How does a small helical protein grip a surface that mixes oily side chains with charged ones? That is the problem posed by this site on a DUF29 domain-containing protein from Hyellaceae. Burying a leucine is generally favorable, but burying an aspartate or lysine costs energy unless a polar partner replaces the water it loses.

The target sequence: MGNFNLLGLISKICQVKPNHLMNLDHLLILLNEIDIDNANQEAKQSLENYLKRLVENIFKLQYWELEKGRNYKYWQTMVSNSRSDIQKLIKCSPSLRRYMEQIYPKLYQDAVNLCQYEFYIPRNISIELEQILENNYFG

The starting minibinder: SSEGMTEEEKEKLDKEKLDLIIERSELRKKILKEIAELGKLQKELAESGGSEEAQKAVEKALDKIVKLMLKLVMLVAKMMAVFAQ

Computed backbone of the complex, before any changes:
């Protein structure tokens, strides 16, 4: 659906010829033509999904006392897996890390609002992004 | 199922998407590293007065970059197909 032209890009790449005076900027421009914005949007969506899952399961571990006995191990697994996936994503892209920092406050509040339908979350409780990403943090 | 995908199928697709995102990022980093190496080799070629050995090193480095870029094109095409689901 985007501006990706497979055959056109292949043709441009195959036309690159050896030249000791080659302008490195030409190669960088070609690299950017390959790497379109649609892939970045999917990475952002994946990051949002994992971060939402992380926050929600931390809240379940901390506050959903009625279900904790049956679900504690499952919620811990979801936290660990989501955190690992987030770390993999942001390791590969500084722009994804900045994006995560920008969206976290609203995403956090959305998770609070959603979880309040099923269990009480104390007011004035706030978890910093750096804290929730720590490997051993479960609340 | 009225939703079209089971929870297990959604998780498998999410994992495939994650793996492709990481692979793309790693391949892009490798291409950037090879472009930087090409720049170094071009400088050495100029300093050598155009030696045959330096010329061959530049040509080999460029060929490697071309092959990696073609691999990236195919990877992005695959990502577009997978993410369209």
């Amino acid at each position: 659906m985007g501006n990706f032209n497979l055959l056109g890009l292949i043709s441009k790449i195959c036309q690159v010829k050896p030249n000791h005076l080659m302008n490195l900027d030409h190669l960088l421009i070609l690299l950017n033509e390959i790497d379109i914005d649609n892939a970045n949007q999917e990475a952002k969506q994946s990051l949002e999904n994992y971060l939402k899952r992380l926050v929600e399961n931390i809240f379940k571990l901390q506050y959903w006392e009625l279900e904790k006995g049956r679900n504690y191990k499952y919620w811990q697994t979801m936290v660990s897996n989501s955190r690992s996936d987030i770390q993999k994503l942001i390791k590969c892209s500084p722009s994804l890390r900045r994006y995560m920092e920008q969206i976290y406050p609203k995403l956090y509040q959305d998770a609070v609002n959603l979880c309040q339908y099923e269990f009480y979350i104390p007011r004035n409780i706030s978890i910093e992004l750096e804290q929730i990403l720590e490997n051993n943090y479960f609340g | 199922s009225s939703e079209g995908m089971t929870e297990e199928e959604k998780e498998k697709l999410d994992k495939e998407k994650l793996d492709l995102i990481i692979e793309r990022s790693e391949l892009r980093k490798k291409i950037l590293k090879e472009i930087a190496e090409l720049g170094k080799l071009q400088k050495e070629l100029a300093e050598s007065g155009g030696s045959e050995e330096a010329q061959k090193a530049v040509e080999k480095a460029l060929d490697k970059i071309v092959k990696l870029m073609l691999k990236l094109v195919m990877l992005v095409a695959k990502m577009m197909a997978v993410f369209a689901q």

Every structure and binding effect here comes from computation, with nothing measured. Each mutant is made from the best binder so far, called the template, and compared with it.

## Lys29, Leu38 and Phe83

What do Lys29Arg, Leu38Lys and Phe83Trp do together? They give a poorer predicted binder. Arg29 adds a hydrogen bond to the backbone of target Cys92, and Trp83 adds one to target Glu42. However, position 38 moves from target Leu24 to Leu27, and binder Gln42 loses a hydrogen bond. Putting a charge among leucines may outweigh the gains.

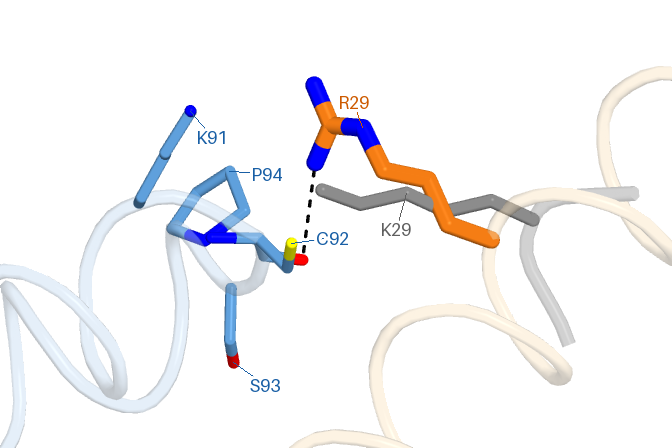
Lys29Arg, with the old side chain gray, the new one orange, and target residues including Lys91 and Cys92 blue. In every panel, a dashed line is a polar contact in that particular model; a bond that most other predictions lack is treated as absent in the text.

## Ile21, Arg24 and Ala77

How about Ile21Gln, Arg24Met and Ala77Ile? The calculation disfavors them. Met24 cannot keep the arginine's salt bridge to target Asp35 or its hydrogen bond to Asn40, and binder Arg28 loses its own bridge to that aspartate. Gln21 trades contact with target Leu89 for a backbone hydrogen bond, while Ile77 meets target Leu6 instead of Phe4. Lost charge pairing is one plausible cost.

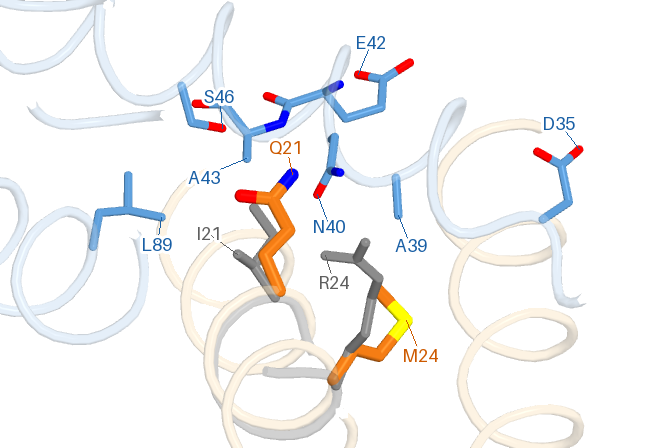
Ile21Gln and Arg24Met, with target Asp35, Asn40, Glu42 and Leu89.

## Val73

Does an aromatic ring, through Val73Phe, suit the second helix? It is expected to reduce affinity. Valine rests against target Ile34, whereas phenylalanine reaches target Phe4, Leu6, Leu9, Ile10 and Ile13. Meanwhile, binder Val66 and Met69 lose target Ile13, and binder Leu70 loses target Ile10. The ring seems to win its contacts at its neighbors' expense.

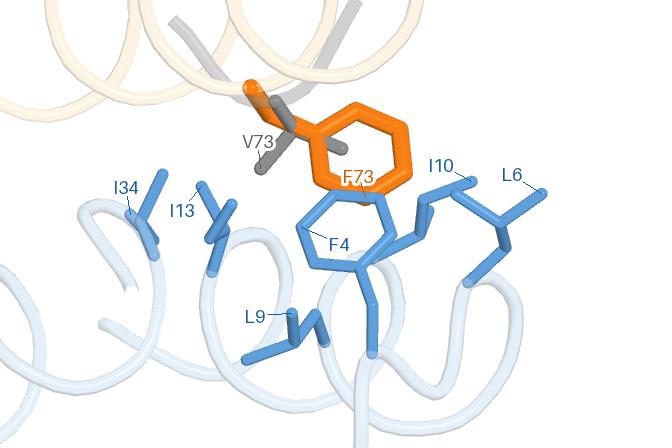
Val73Phe, with target Phe4, Ile10, Ile13 and Ile34.

## Lys15

What comes of swapping one positive side chain for another with Lys15Arg? Predicted binding is about the same, and the template keeps lysine. That lysine has no stable partner, while arginine forms a salt bridge with target Asp85. It also approaches the positive target Lys88, which may offset the attraction.

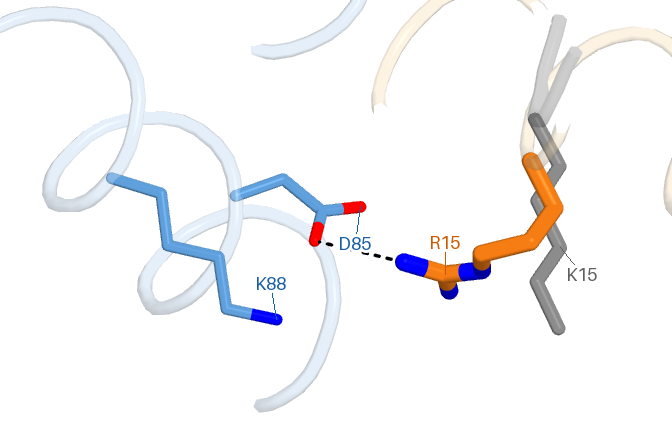
Lys15Arg, with target Asp85 and Lys88.

## Gln42

Does shortening a polar side chain with Gln42Ser matter? The mutant ties with the template in silico and is set aside. Glutamine hydrogen-bonds to the backbone of target Met22, and serine makes no lasting contact. The bond appears to be worth little, perhaps because water can replace it.

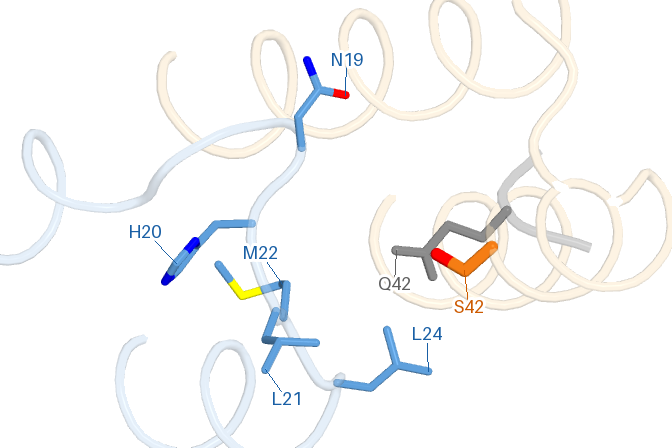
Gln42Ser, with target His20, Met22 and Leu24.

## Leu32, Gly39 and Met69

How do the larger side chains of Leu32Trp, Gly39Lys and Met69Trp fare? They are predicted to diminish binding sharply. No reliable bound structure emerges, so only the old contacts offer clues. Leu32 touches target Leu31, Gly39 grazes target Leu24, and Met69 nestles among target Ile13, Leu27, Leu30, Leu31 and Ile34. The added bulk probably overfills this region.

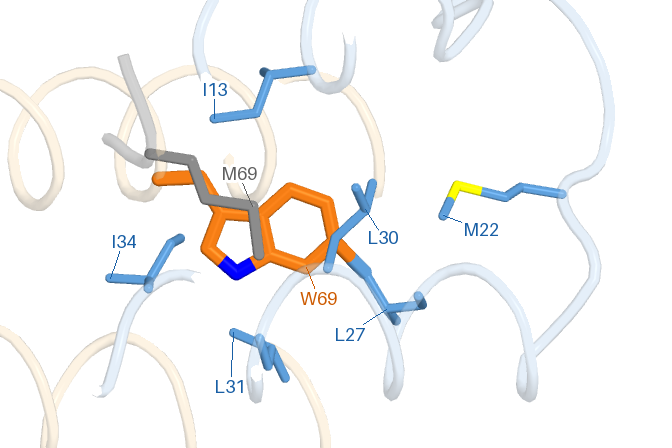
Met69Trp, with target Ile13, Leu27, Leu30, Leu31 and Ile34.

## Ile21, Ala46 and Glu59

What follows from Ile21Leu, Ala46Glu and Glu59Ser? Expected affinity hardly moves, so the template stands. Leu21 preserves the packing against target Ala43 and Leu89 and adds Glu42, consistent with a conservative swap. Binder position 46 still has no steady partner, and Ser59 only brushes target Pro18, where glutamate rests.

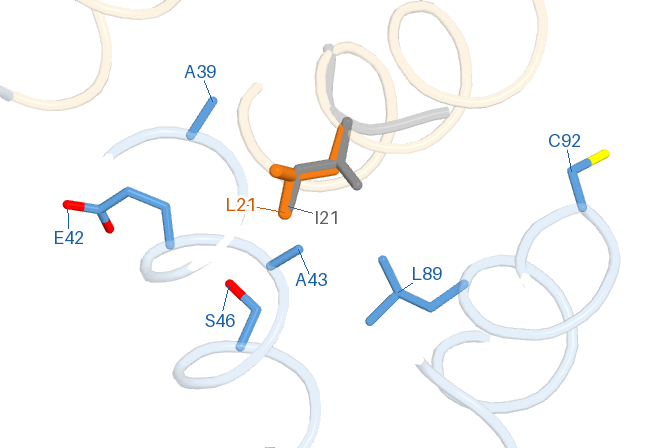
Ile21Leu, with target Glu42, Ala43 and Leu89.

## Leu18, Ile21 and Leu70

What if Leu18His, Ile21Phe and Leu70Trp bring rings to both helices? The mutant underperforms badly in silico, and its position on the target is uncertain. In the template, Leu18 and Ile21 share target Leu89, while Leu70 lies against target Ile10, Ile13 and Cys14. Rigid rings may fit these spaces poorly, though no single mutation can be blamed.

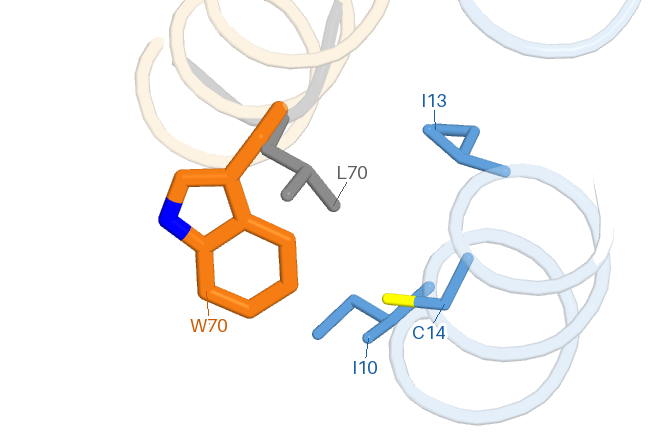
Leu70Trp, overlaid on the template's pose, with target Ile10, Ile13 and Cys14.

## Lys29, Leu32 and Val73

How does the binder respond to Lys29Trp, Leu32Ile and Val73Asn? This set is strongly disfavored by the calculation, which yields no trustworthy complex. The original residues touch target Cys92, Leu31 and Ile34, respectively. Asparagine is a reasonable suspect, since its amide would find few hydrogen-bond partners in such oily surroundings.

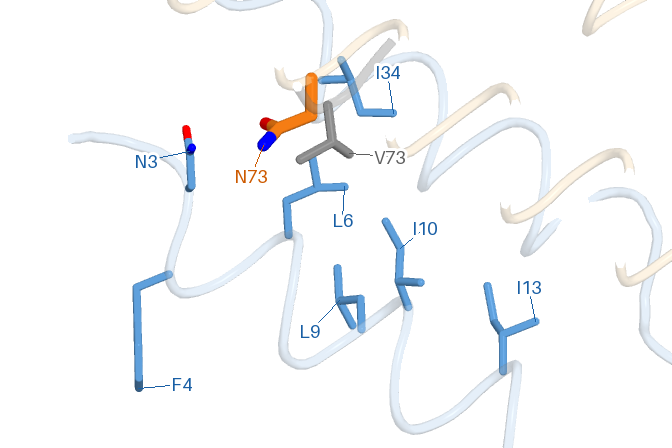
Val73Asn, with target Phe4, Leu9, Ile13 and Ile34.

## Phe83

What does exchanging a ring for a hydroxyl, in Phe83Thr, achieve? Computed binding stays level, and the mutation is not kept. Threonine retains the contact with target Glu42 and adds a hydrogen bond to it. An aromatic side chain therefore seems optional here.

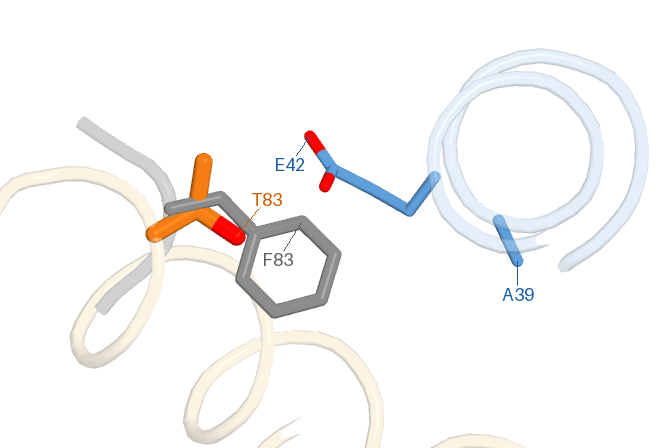
Phe83Thr, with target Ala39 and Glu42.

## Glu59

Does removing a charge with Glu59Val make a difference? The calculation has no real preference, leaving the template unchanged. Both side chains lean on target Pro18. Together with the earlier mutant carrying serine here, this suggests a tolerant position.

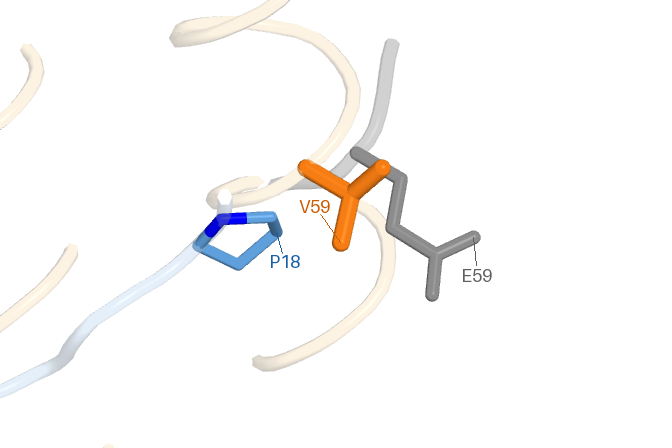
Glu59Val, with target Pro18.

## Ile35, Leu62 and Met69

Where do Ile35Leu, Leu62Arg and Met69Val lead? They are expected to reduce affinity. Leu35 keeps target Leu27 and Leu28, but Arg62 abandons the leucine's pocket around target Val16, Met22 and Leu27. The shorter Val69 loses target Leu30, Leu31 and Ile34. The binder also shifts, and its Arg24 no longer bridges to target Asp35. Weakened hydrophobic packing is a likely cause.

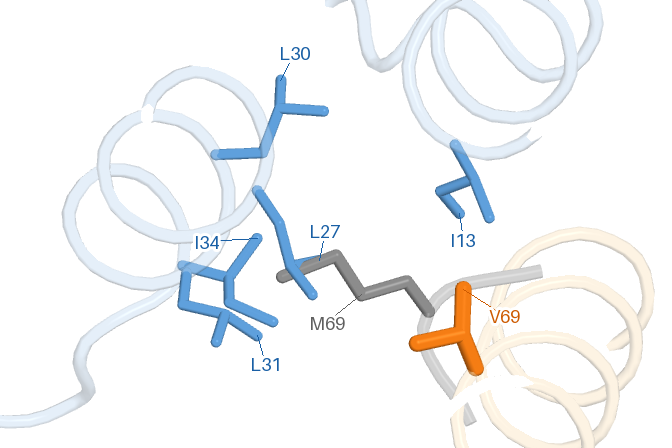
Met69Val, with target Ile13, Leu27, Leu30, Leu31 and Ile34.

## Lys15, Gln55 and Met79

What happens when Lys15Arg comes with Gln55Val and Met79Ser? The result is a better predicted binder, and all three mutations enter the template. Arg15 again pairs with target Asp85, Val55 settles against target His20, which glutamine only skims, and position 79 remains marginal.

Elsewhere, binder Leu18 gains target Tyr50 and binder Arg24 gains a salt bridge to target Glu42, while binder Arg28 exchanges its bridge to target Asp35 for a backbone hydrogen bond. Because Lys15Arg alone is neutral, the benefit presumably involves the other mutations or the combination.

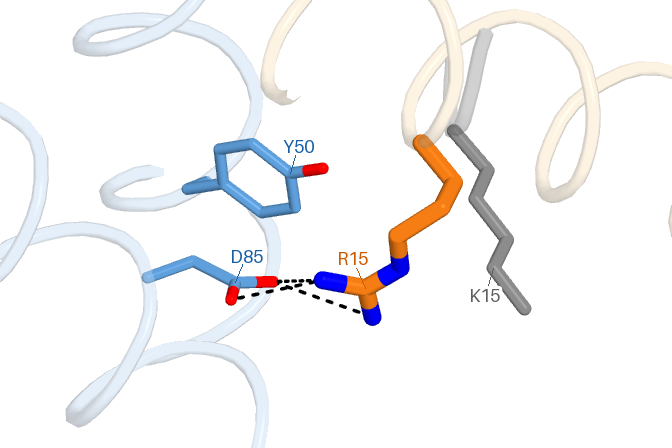
Lys15Arg, with target Tyr50 and Asp85.

## Glu11

Does Glu11Tyr suit the early part of the first helix? It is predicted to boost binding and joins the template. Glutamate hydrogen-bonds to target Tyr74 and touches Met78. Tyrosine gives up that bond but packs against target Tyr50 and Arg53 as well as Met78. A broad ring plausibly suits this shelf of aromatic and long side chains better than a carboxylate does.

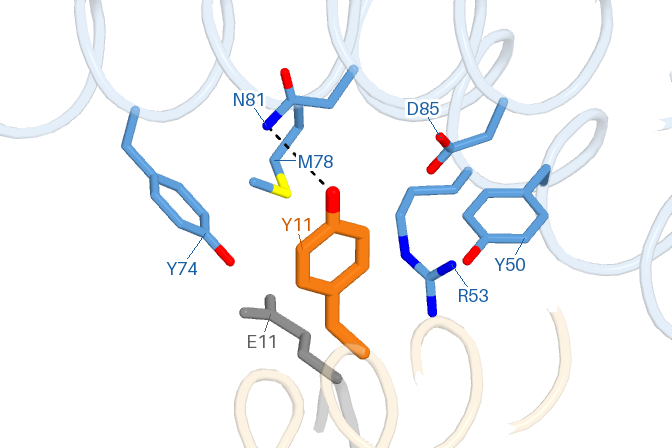
Glu11Tyr, with target Tyr50, Arg53, Tyr74 and Met78.

## Leu18

How does an unbranched side chain, from Leu18Met, compare? It underperforms in silico. Methionine touches the same target residues as leucine: Tyr50, Asp85 and Leu89. Binder Ile21 loses target Leu89, but other contacts appear, so the contacts do not clearly explain the result. Ordering a more flexible side chain may carry a cost.

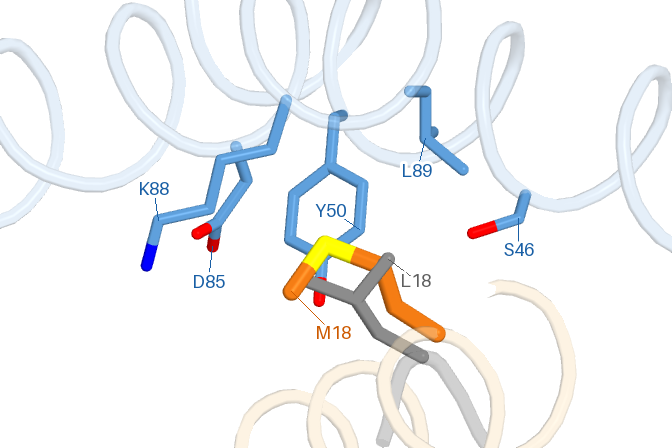
Leu18Met, with target Tyr50, Asp85 and Leu89.

## Tyr11, Arg15 and Ser79

What if Tyr11Glu, Arg15Lys and Ser79Met restore the starting residues? The mutant is a far poorer predicted binder. Glu11 only grazes target Met78, and Lys15 lacks the bridge to target Asp85. Binder positions 11, 14, 15 and 18 all lose contacts with target Tyr50, suggesting that they work as a cluster. Val55 is still present in the binder and evidently cannot sustain the gains alone.

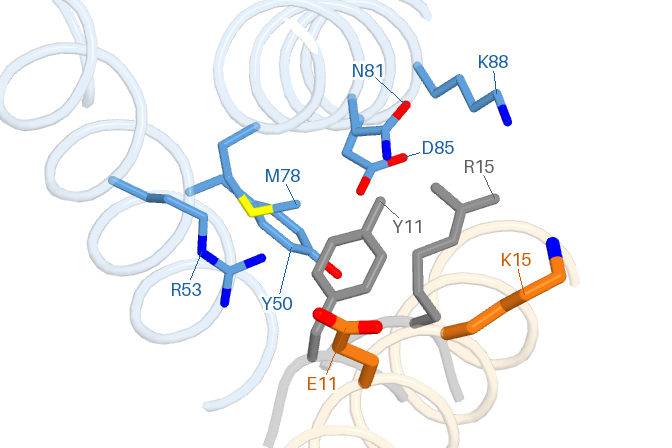
Tyr11Glu and Arg15Lys, with target Tyr50, Arg53, Met78 and Asp85.

## Glu7, Asp63 and Met80

Do the charged replacements Glu7Asp, Asp63Lys and Met80Arg alter the picture? Predicted affinity is essentially unchanged, and none is retained. Asp7 comes just within reach of target Lys60 and Tyr74, and Lys63 rests on target Pro18. Arg80 keeps the methionine's contact with target Phe4, perhaps because arginine can also lie along an aromatic ring.

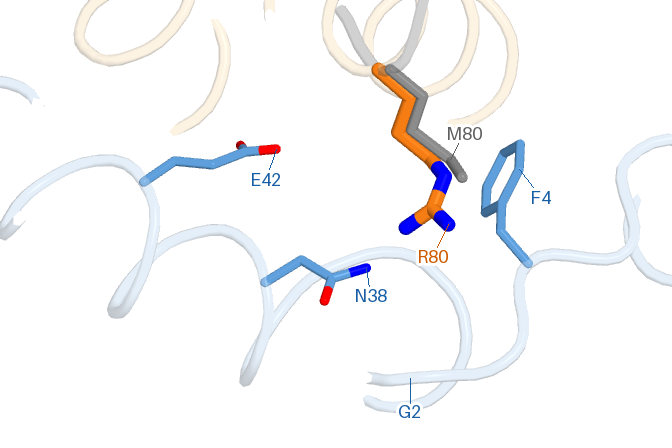
Met80Arg, with target Phe4, Asn38 and Glu42.

## Arg24, Ile65 and Ala77

What is the effect of Arg24Ala, Ile65Lys and Ala77Met? They are expected to reduce affinity greatly, and the binder cannot be placed with confidence. Alanine cannot form the salt bridges to target Asp35 and Glu42. Lys65 would put a charge near target Leu27, and Met77 would add bulk against target Phe4. Any of these could contribute.

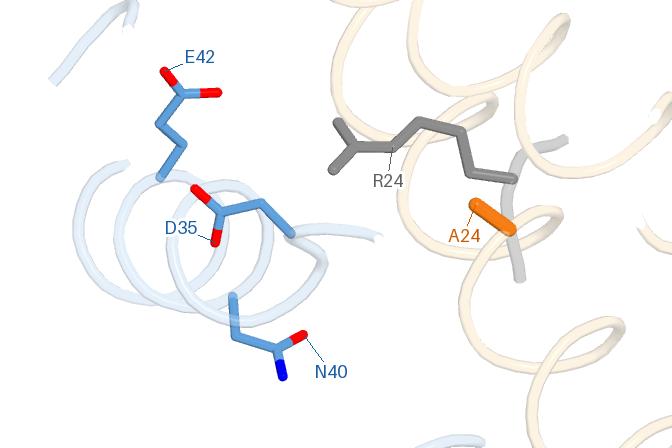
Arg24Ala, with target Asp35, Asn40 and Glu42.

## What the predictions favor

The best design carries Glu11Tyr, Lys15Arg, Gln55Val and Met79Ser. It far outperforms the starting binder in silico and has a confidently predicted interface.

Its sequence: SSEGMTEEEKYKLDREKLDLIIERSELRKKILKEIAELGKLQKELAESGGSEEAVKAVEKALDKIVKLMLKLVMLVAKSMAVFAQ

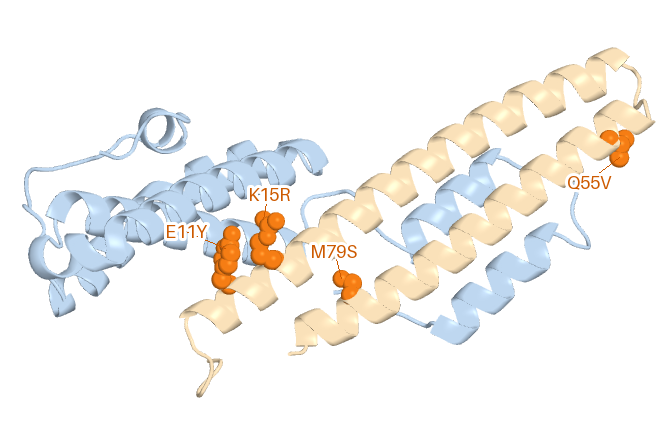
The final complex, with the target pale blue, the binder pale orange and side chains that differ from the start as orange spheres.

The predictions favor a core of moderately sized nonpolar side chains. Binder Ile31, Leu32, Ile35, Leu62, Val66, Met69, Leu70 and Val73 cover the oily surface around target Ile13, Leu27, Leu31 and Ile34. Beside target Leu89, they prefer leucine to methionine at binder position 18, and appear to accept isoleucine or leucine at 21.

Beyond that core, they favor binder Tyr11 against target Tyr50, Arg53 and Met78, the one gain traced to a single mutation. The best model also matches charges: binder Asp14 with target Arg53, binder Arg15 with target Asp85, and binder Arg24 with target Asp35 and Glu42. Binder positions 42, 59 and 83 look more forgiving.

The calculations argue against phenylalanine at binder position 73. Less conclusively, since the mutations come in groups, they also discourage large rings or polar groups in the core, shortening Met69 and removing Arg24. On this target, a new contact is most promising when it leaves the neighboring packing intact.